The target is a glutaredoxin from Bacillaceae, a member of a family of small thiol-disulfide redox proteins.

Target sequence: MKNVKLYTQPACPPCEFVKNYFQMHEITYELLNIKENTAARNELINEHQSMSTPTIVIDGEVIIGFEKERIDELLEITS

The starting antibody Fv: VH: EVQLVESGPALVKPTQTLTLTCSFSGFSEDDDDAFDSWIRQPPGKALEWLALINDDDDEKYITYSSSLKTRLTISKDTSKSQVVLTMTNMDPVDTATYYCARLPLSFFLFGGAFDLWGRGTLVTVSS VL: QPVLTQPPSASGTPGQRVTISCSGSSSSIRPDWVSWYQQVPGTAPKLLIYGNSYRPSGVPDRFSGSKSATSASLAISGLQSEDEADYYCAAEFRGKPGQMVFGGGTKLTVL

Predicted complex (target, then binder):
Amino acid sequence: MKNVKLYTQPACPPCEFVKNYFQMHEITYELLNIKENTAARNELINEHQSMSTPTIVIDGEVIIGFEKERIDELLEITS
Amino acid sequence: EVQLVESGPALVKPTQTLTLTCSFSGFSEDDDDAFDSWIRQPPGKALEWLALINDDDDEKYITYSSSLKTRLTISKDTSKSQVVLTMTNMDPVDTATYYCARLPLSFFLFGGAFDLWGRGTLVTVSS
Amino acid sequence: QPVLTQPPSASGTPGQRVTISCSGSSSSIRPDWVSWYQQVPGTAPKLLIYGNSYRPSGVPDRFSGSKSATSASLAISGLQSEDEADYYCAAEFRGKPGQMVFGGGTKLTVL
Repeated sequence: MKNVKLYTQPACPPCEFVKNYFQMHEITYELLNIKENTAARNELINEHQSMSTPTIVIDGEVIIGFEKERIDELLEITS
Repeated sequence: EVQLVESGPALVKPTQTLTLTCSFSGFSEDDDDAFDSWIRQPPGKALEWLALINDDDDEKYITYSSSLKTRLTISKDTSKSQVVLTMTNMDPVDTATYYCARLPLSFFLFGGAFDLWGRGTLVTVSS
Repeated sequence: QPVLTQPPSASGTPGQRVTISCSGSSSSIRPDWVSWYQQVPGTAPKLLIYGNSYRPSGVPDRFSGSKSATSASLAISGLQSEDEADYYCAAEFRGKPGQMVFGGGTKLTVL
């Protein structure tokens, strides 16, 4: 099982797209809302060097935005 | 309605330290969380980013322009609703209008932006 | 030294469409996300566009933004005399969250 984190915020259409993509492919992930969760916001900025949502972290690999080819490779998703 | 007002000296001599204060007001519970920033503009020239801070409760992040970082210090006093910029060893090339601005969390979508600016304060560095 | 390059000037007549380009000169700038600012002489900048193409509340829809791989563009349709101003693009340094770079600015003249 891959360790997957999804950093989001409210009113974020690209974040909703990633949630739907993960649900469609039955990916288990930790949902982190940076507006409501200050620790997640600090983690995103200080540990992952991102000030952007969505940001996806898969087993420590940071993906800013939806990079489908890289996400599919890391999660072993086949089309 | 959130408002930002810069204050500080209009004239500084070379080698002196500049201290600027950004006072902000008009926040409500519905206002977005935001980072505070300083940006300057020499007369007739482009905008130049200087520093950004978030320093509320257990949350802290401070970053500076790499070319100016040895001369800059930014701090925030939430009890006074103020952000302070200190810039050491001023030189005539540092003559500029200095703005404070806010980068809201909701604009973390795709790398952020400054949605609210103060009116700016002109600082002249001259003998 | 990262740079965002804009044409120093642009012009148009009322009713026309004008575009202003913004391109990065270095891989050190995160080119995915660009914001745009309008500055009327003697005033503070005002945000027009964030995230390449989103307008904050209160910005007319005749202002639009777009981006290709390494270049961003601000378009102003239905040009009006009050659009005469300086326009700046901005983008974040790669791997340096919150560190912004501004373009050199474009002076738009409405003829």

The site spans the loop around Q9 and C12, the helix bearing R41 and I45, and the following loop through M51 and T53. H: and L: mark the antibody's heavy and light chains, target residues have no prefix, and numbering is sequential along each chain. All structures and outcomes here are computational predictions from a structural model, likely but not verified by experiment.

Initially, H:F35 and H:F108 lie against I45 and M51, and H:F108 also shares a backbone hydrogen bond with T53. H:D32 forms a salt bridge with K35, while H:D33 and H:E59 pair with R41. This design is the first baseline.

Step 1 combines H:F35L, H:E59Q, H:Y61R and L:G95E, and the model finds it less likely to bind. It cannot place the variant reliably. The mutations remove the aromatic rings beside I45 and a charge facing R41, either of which could matter.

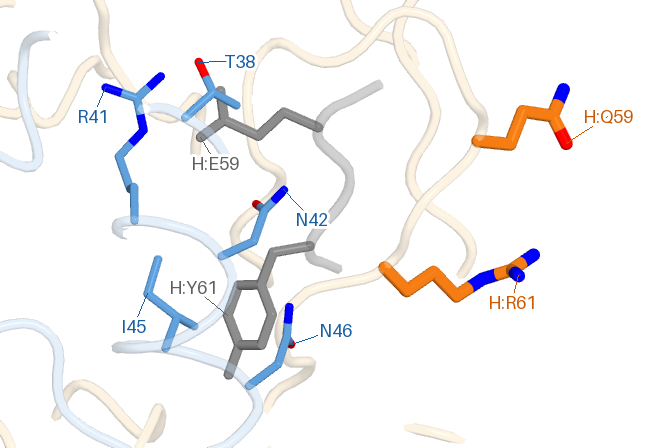
H:E59Q and H:Y61R near R41, N42 and I45, with the variant overlaid on the earlier pose (old side chains gray, new orange, target blue). Each close-up shows one of several predicted models, with close polar atoms joined by dashes; a bond that most other predictions lack is treated as absent in the text.

With H:Y61F, H:S106L and H:F108L, step 2 is far less likely to bind, by the model. No dependable pose emerges. Leucine may fill the space among I34, I45 and M51 poorly compared with H:F108, but the other mutations could share the blame.

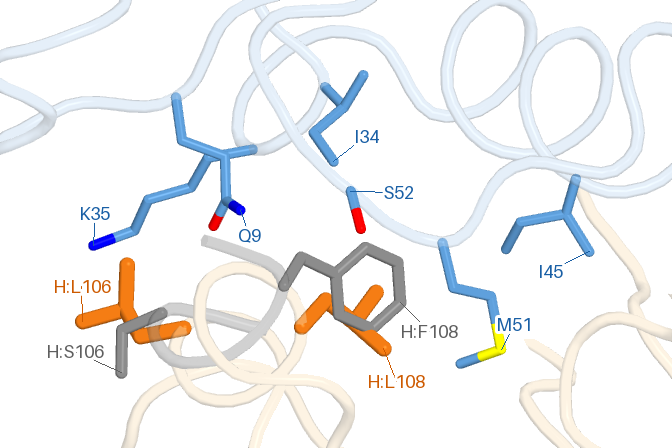
H:F108L and H:S106L with Q9, I34, I45 and M51.

Step 3, H:F35I alone, lowers the predicted likelihood of binding. The phenylalanine rests on I45 and M51, and with isoleucine the pose becomes uncertain. Hydrophobicity alone seems insufficient here: a flat ring probably offers reach that isoleucine, like the leucine of step 1, lacks.

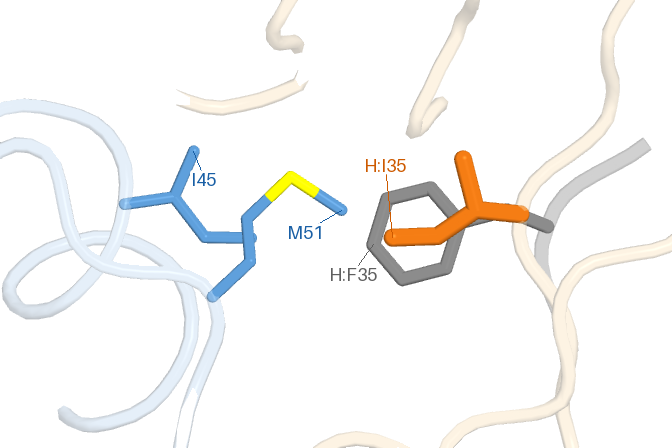
H:F35I beside I45 and M51.

Step 4 pairs H:D32Y with H:L105F and is more likely to bind, by the model, so it becomes the baseline. H:F105 lies against R41 as the leucine did, and a ring may suit arginine's flat end better. The backbone hydrogen bond to Q9 passes from H:105 to H:S106. H:Y32 finds no lasting partner, and both the H:D32 and H:D33 salt bridges disappear, so neither appears essential.

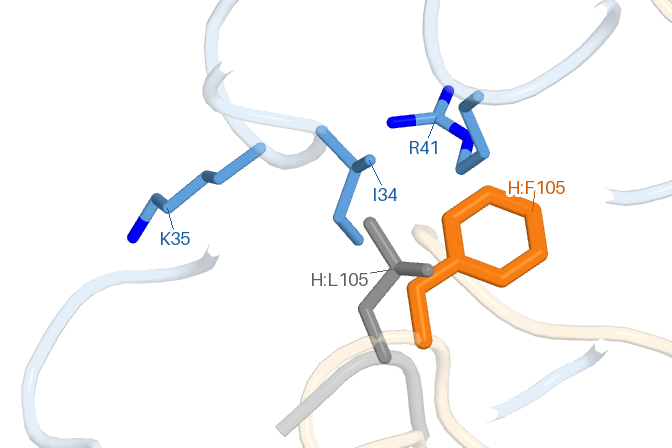
H:L105F among I34, K35 and R41.

H:D56N, H:D58S and L:P56A make step 5 more likely to bind in the model, and all are carried forward. H:D58 only grazes N42, whereas H:S58 hydrogen-bonds to it through the backbone. H:D33 now pairs with K35. The other mutated positions have no stable target contact before or after. Thinning the acidic cluster in CDR-H2 may help the loop settle.

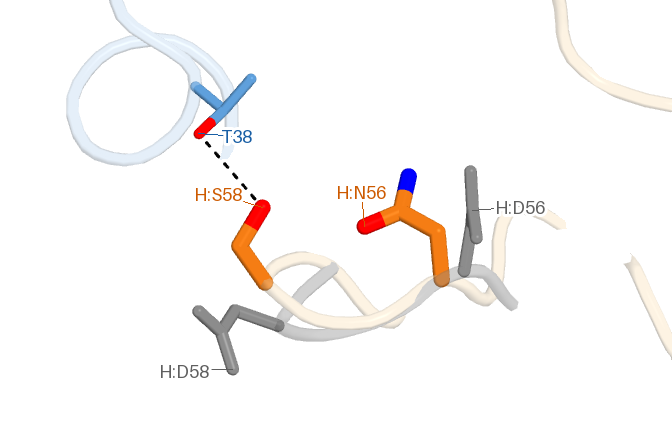
H:D58S and H:D56N near T38.

For step 6, with H:D33W, H:S106N, H:F108L and L:G98Y, predicted binding is much less likely. The model settles on no pose. The variant gives up the acid facing K35 and again shrinks H:F108, while adding bulk near Q9 and M51.

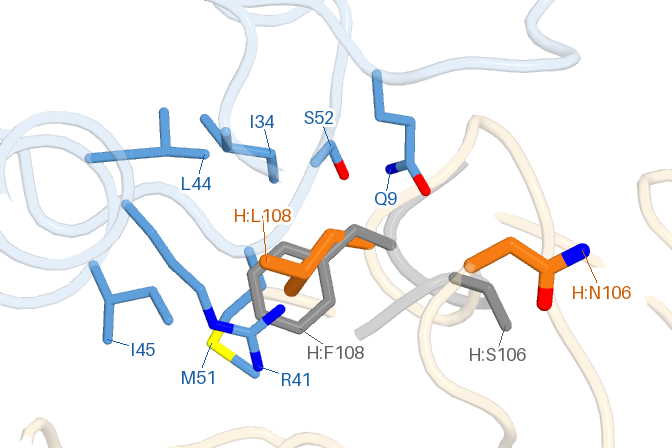
H:F108L and H:S106N with Q9, I34, I45 and M51.

Step 7 introduces H:Y61R, H:F108W, H:L109N and L:G95R, and the modelled chance of binding falls sharply. Its placement is also unresolved. Tryptophan may be too large for the space H:F108 occupies, and asparagine is a polar substitute for a leucine touching C12 and P14. Neither is tested separately.

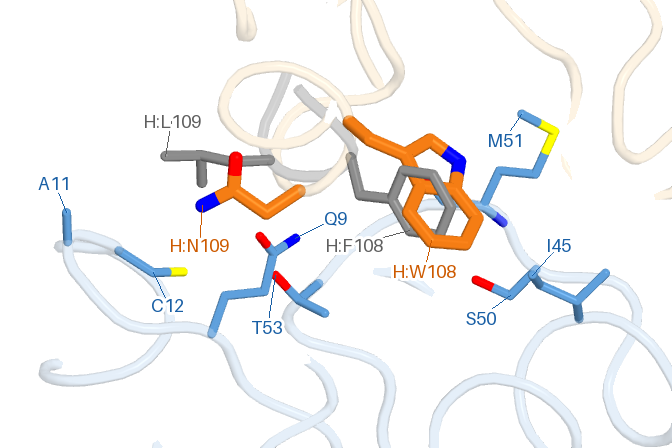
H:F108W and H:L109N with Q9, C12, I45 and M51.

The model rates step 8, H:Y61L with L:R30F and L:P97L, far less likely to bind. The original residues touch I45, I64 and the Q49 to M51 stretch, respectively. Without a trustworthy new pose, the contacts cannot say which replacement hurts.

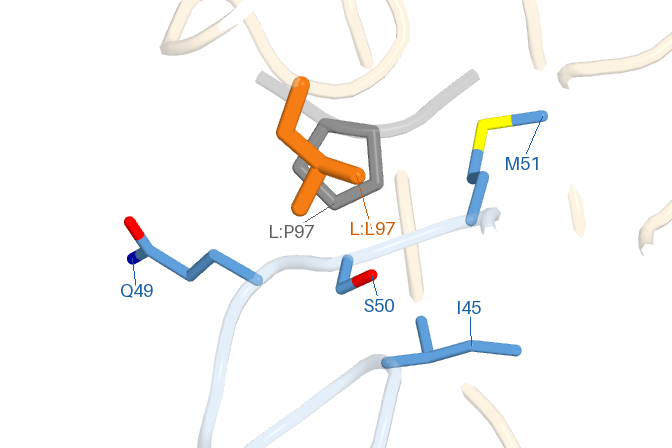
L:P97L beside I45, Q49, S50 and M51.

H:E59N and H:S106G leave step 9 much less likely to bind, by the model. The shorter, neutral H:N59 loses the salt bridge to R41 and only brushes the helix, although H:D33 switches back to R41. H:G106 loses the hydrogen bond to Q9. H:L103 also leaves M51 and H:F108 leaves I34, suggesting that glycine loosens CDR-H3.

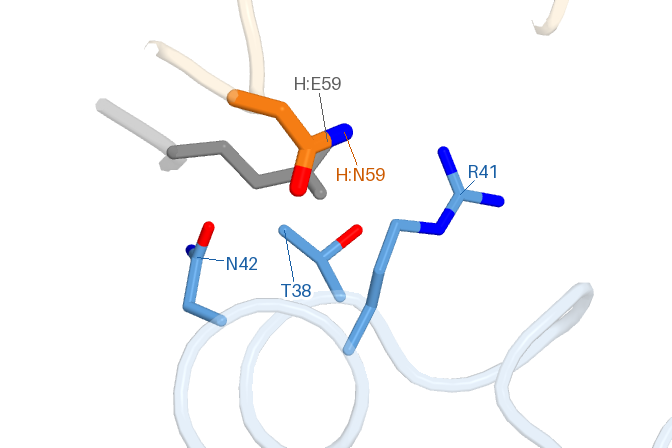
H:E59N facing T38, R41 and N42.

Step 10 tries H:E59N with L:D32P, L:E92Y and L:G98I, and predicted binding becomes more likely, making this the baseline. The pose shifts. H:N59 now sits against N42 and hydrogen-bonds to N46, H:D33 pairs with R41, and H:F105 reaches I45.

On the light chain, L:P32 meets I64, which the aspartate did not steadily touch, and L:I98 covers Q49 and M51 where glycine offered little. L:Y92 keeps the glutamate's contact with M51, adds S50, and hydrogen-bonds to S52 and the M51 backbone. Tyrosine plausibly suits a loop that mixes nonpolar surface with polar groups. Credit belongs to the set, and comparison with step 9 suggests that the value of H:N59 depends on its surroundings.

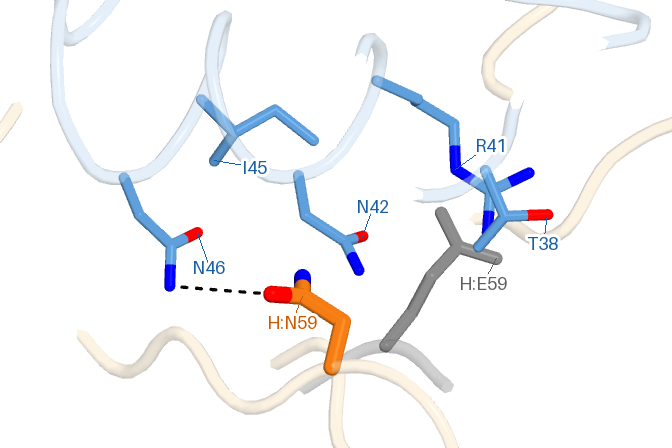
H:E59N with R41, N42, I45 and N46.

Step 11 makes H:L52I, H:S58A, H:F108Y and L:R94F, and is far less likely to bind according to the model. H:Y108 keeps the T53 backbone bond but loses L44, I45 and S52, perhaps because its hydroxyl fits poorly in a nonpolar space. L:R94 had stretched across Q49, V62 and I64 and hydrogen-bonded to the H48 backbone of the target, but phenylalanine retains only I64. H:A58 trades the N42 bond for contact with T38, while H:I52 remains marginal.

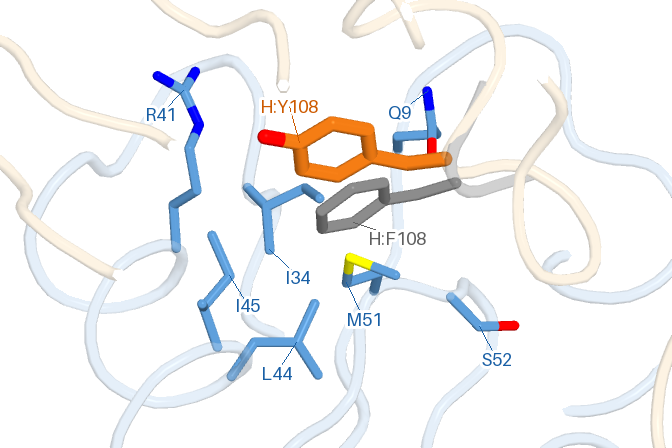
H:F108Y among I34, L44, I45, M51 and S52.

After H:S58Y, L:Y92H and L:R94Q, step 12 is less likely to bind, by the model. H:Y58 preserves the backbone bond to N42 and adds T38, so the light chain is the likelier cause. L:H92 touches M51 without tyrosine's hydrogen bonds, and L:Q94 keeps only I64. Both replacements are shorter and may simply fail to reach.

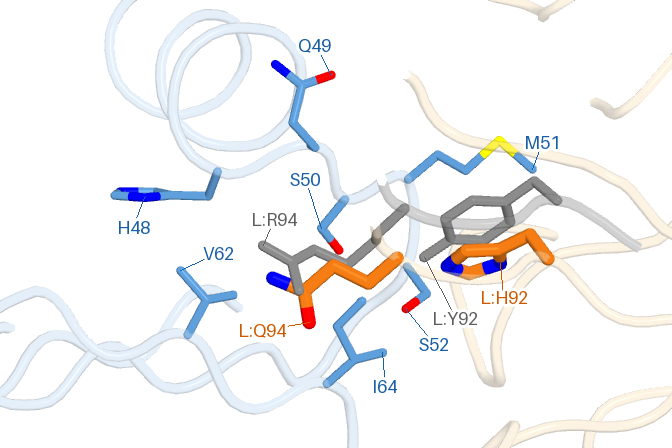
L:R94Q and L:Y92H with target residues H48, Q49, M51, S52 and I64.

The single mutation L:P97K in step 13 raises the modelled likelihood of binding and joins the baseline. The proline has had no stable contact since the pose shifted, and lysine only skims Q49, so direct contact explains little. Removing proline may let CDR-L3 relax: L:Y92 gains a hydrogen bond to S50. H:Y61 also bonds to Q49, though that appears in steps 11 and 12 too. Meanwhile, H:S106 loses its Q9 bond and H:F108 loses L44 and S52.

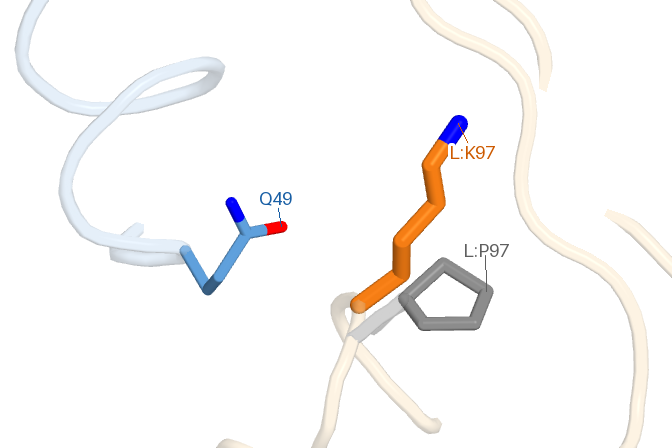
L:P97K next to Q49.

Step 14, with H:N54D, H:S106G and H:F108V, comes out less likely to bind in the model. H:V108 still touches I45 and M51 but loses I34 and the T53 backbone bond. H:G106 drops a faint contact with Q9, and H:54 has no steady partner in either form.

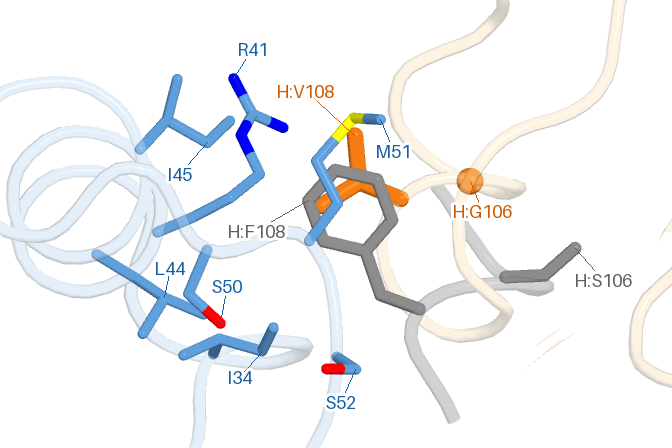
H:F108V and H:S106G with I34, I45, M51 and S52.

Step 15 applies just H:S106G and H:F108V, and predicted binding is again less likely than for the baseline. H:N54D is therefore not needed for the decline. Valine retains only M51, and H:F105 also leaves I45. A small side chain probably underfills this space, though the glycine may contribute.

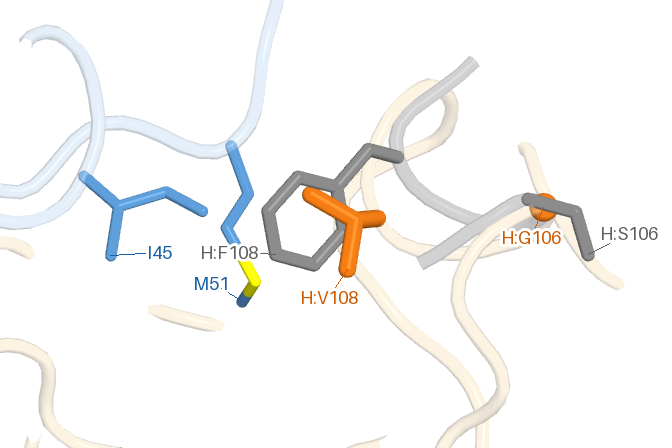
H:F108V and H:S106G near I45 and M51, with the earlier binder overlaid on the new pose.

The best design is that of step 13, which carries the mutations of steps 4, 5, 10 and 13. By the model, it is far more likely to bind than the start, and its interface is confidently placed.

Final design: VH: EVQLVESGPALVKPTQTLTLTCSFSGFSEDDYDAFDSWIRQPPGKALEWLALINDNDSNKYITYSSSLKTRLTISKDTSKSQVVLTMTNMDPVDTATYYCARLPFSFFLFGGAFDLWGRGTLVTVSS VL: QPVLTQPPSASGTPGQRVTISCSGSSSSIRPPWVSWYQQVPGTAPKLLIYGNSYRASGVPDRFSGSKSATSASLAISGLQSEDEADYYCAAYFRGKKIQMVFGGGTKLTVL

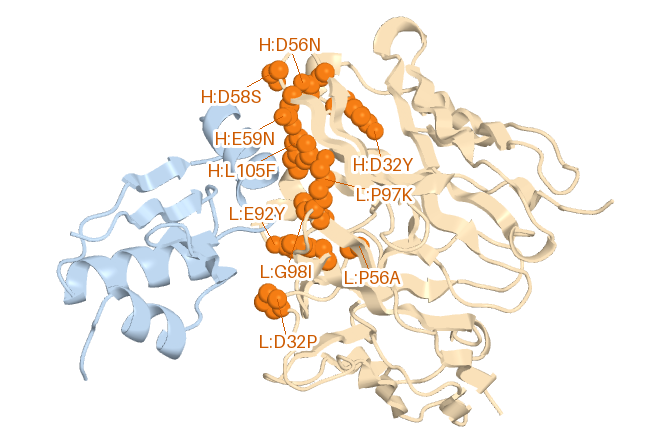
The final complex, with target pale blue, binder pale orange and side chains that differ from the start as orange spheres.

The predictions favor a hydrophobic center over I34, I45 and M51. Keep phenylalanine at H:35, where isoleucine alone is enough to do harm, and at H:108, whose backbone pairs with T53. Keep tyrosine at H:61 as well. Every variant at H:108 or H:61 fares worse, although always alongside other mutations. H:F105, H:L103, L:I98 and L:M100 extend this center, and H:L109 covers Q9 and C12.

Around it, the predictions favor polar groups with the right reach: an acid at H:33 for R41, serine at H:58 and asparagine at H:59 along N42 and N46, tyrosine at L:92 for S50 to S52, and arginine at L:94 for the target's H48 backbone. Proline at L:32 covers I64, and lysine is preferred to proline at L:97 in this pose. Avoid shrinking the central rings or shortening L:Y92 and L:R94, and treat glycine at H:106 as suspect. The starting salt bridges appear negotiable, provided the central packing holds.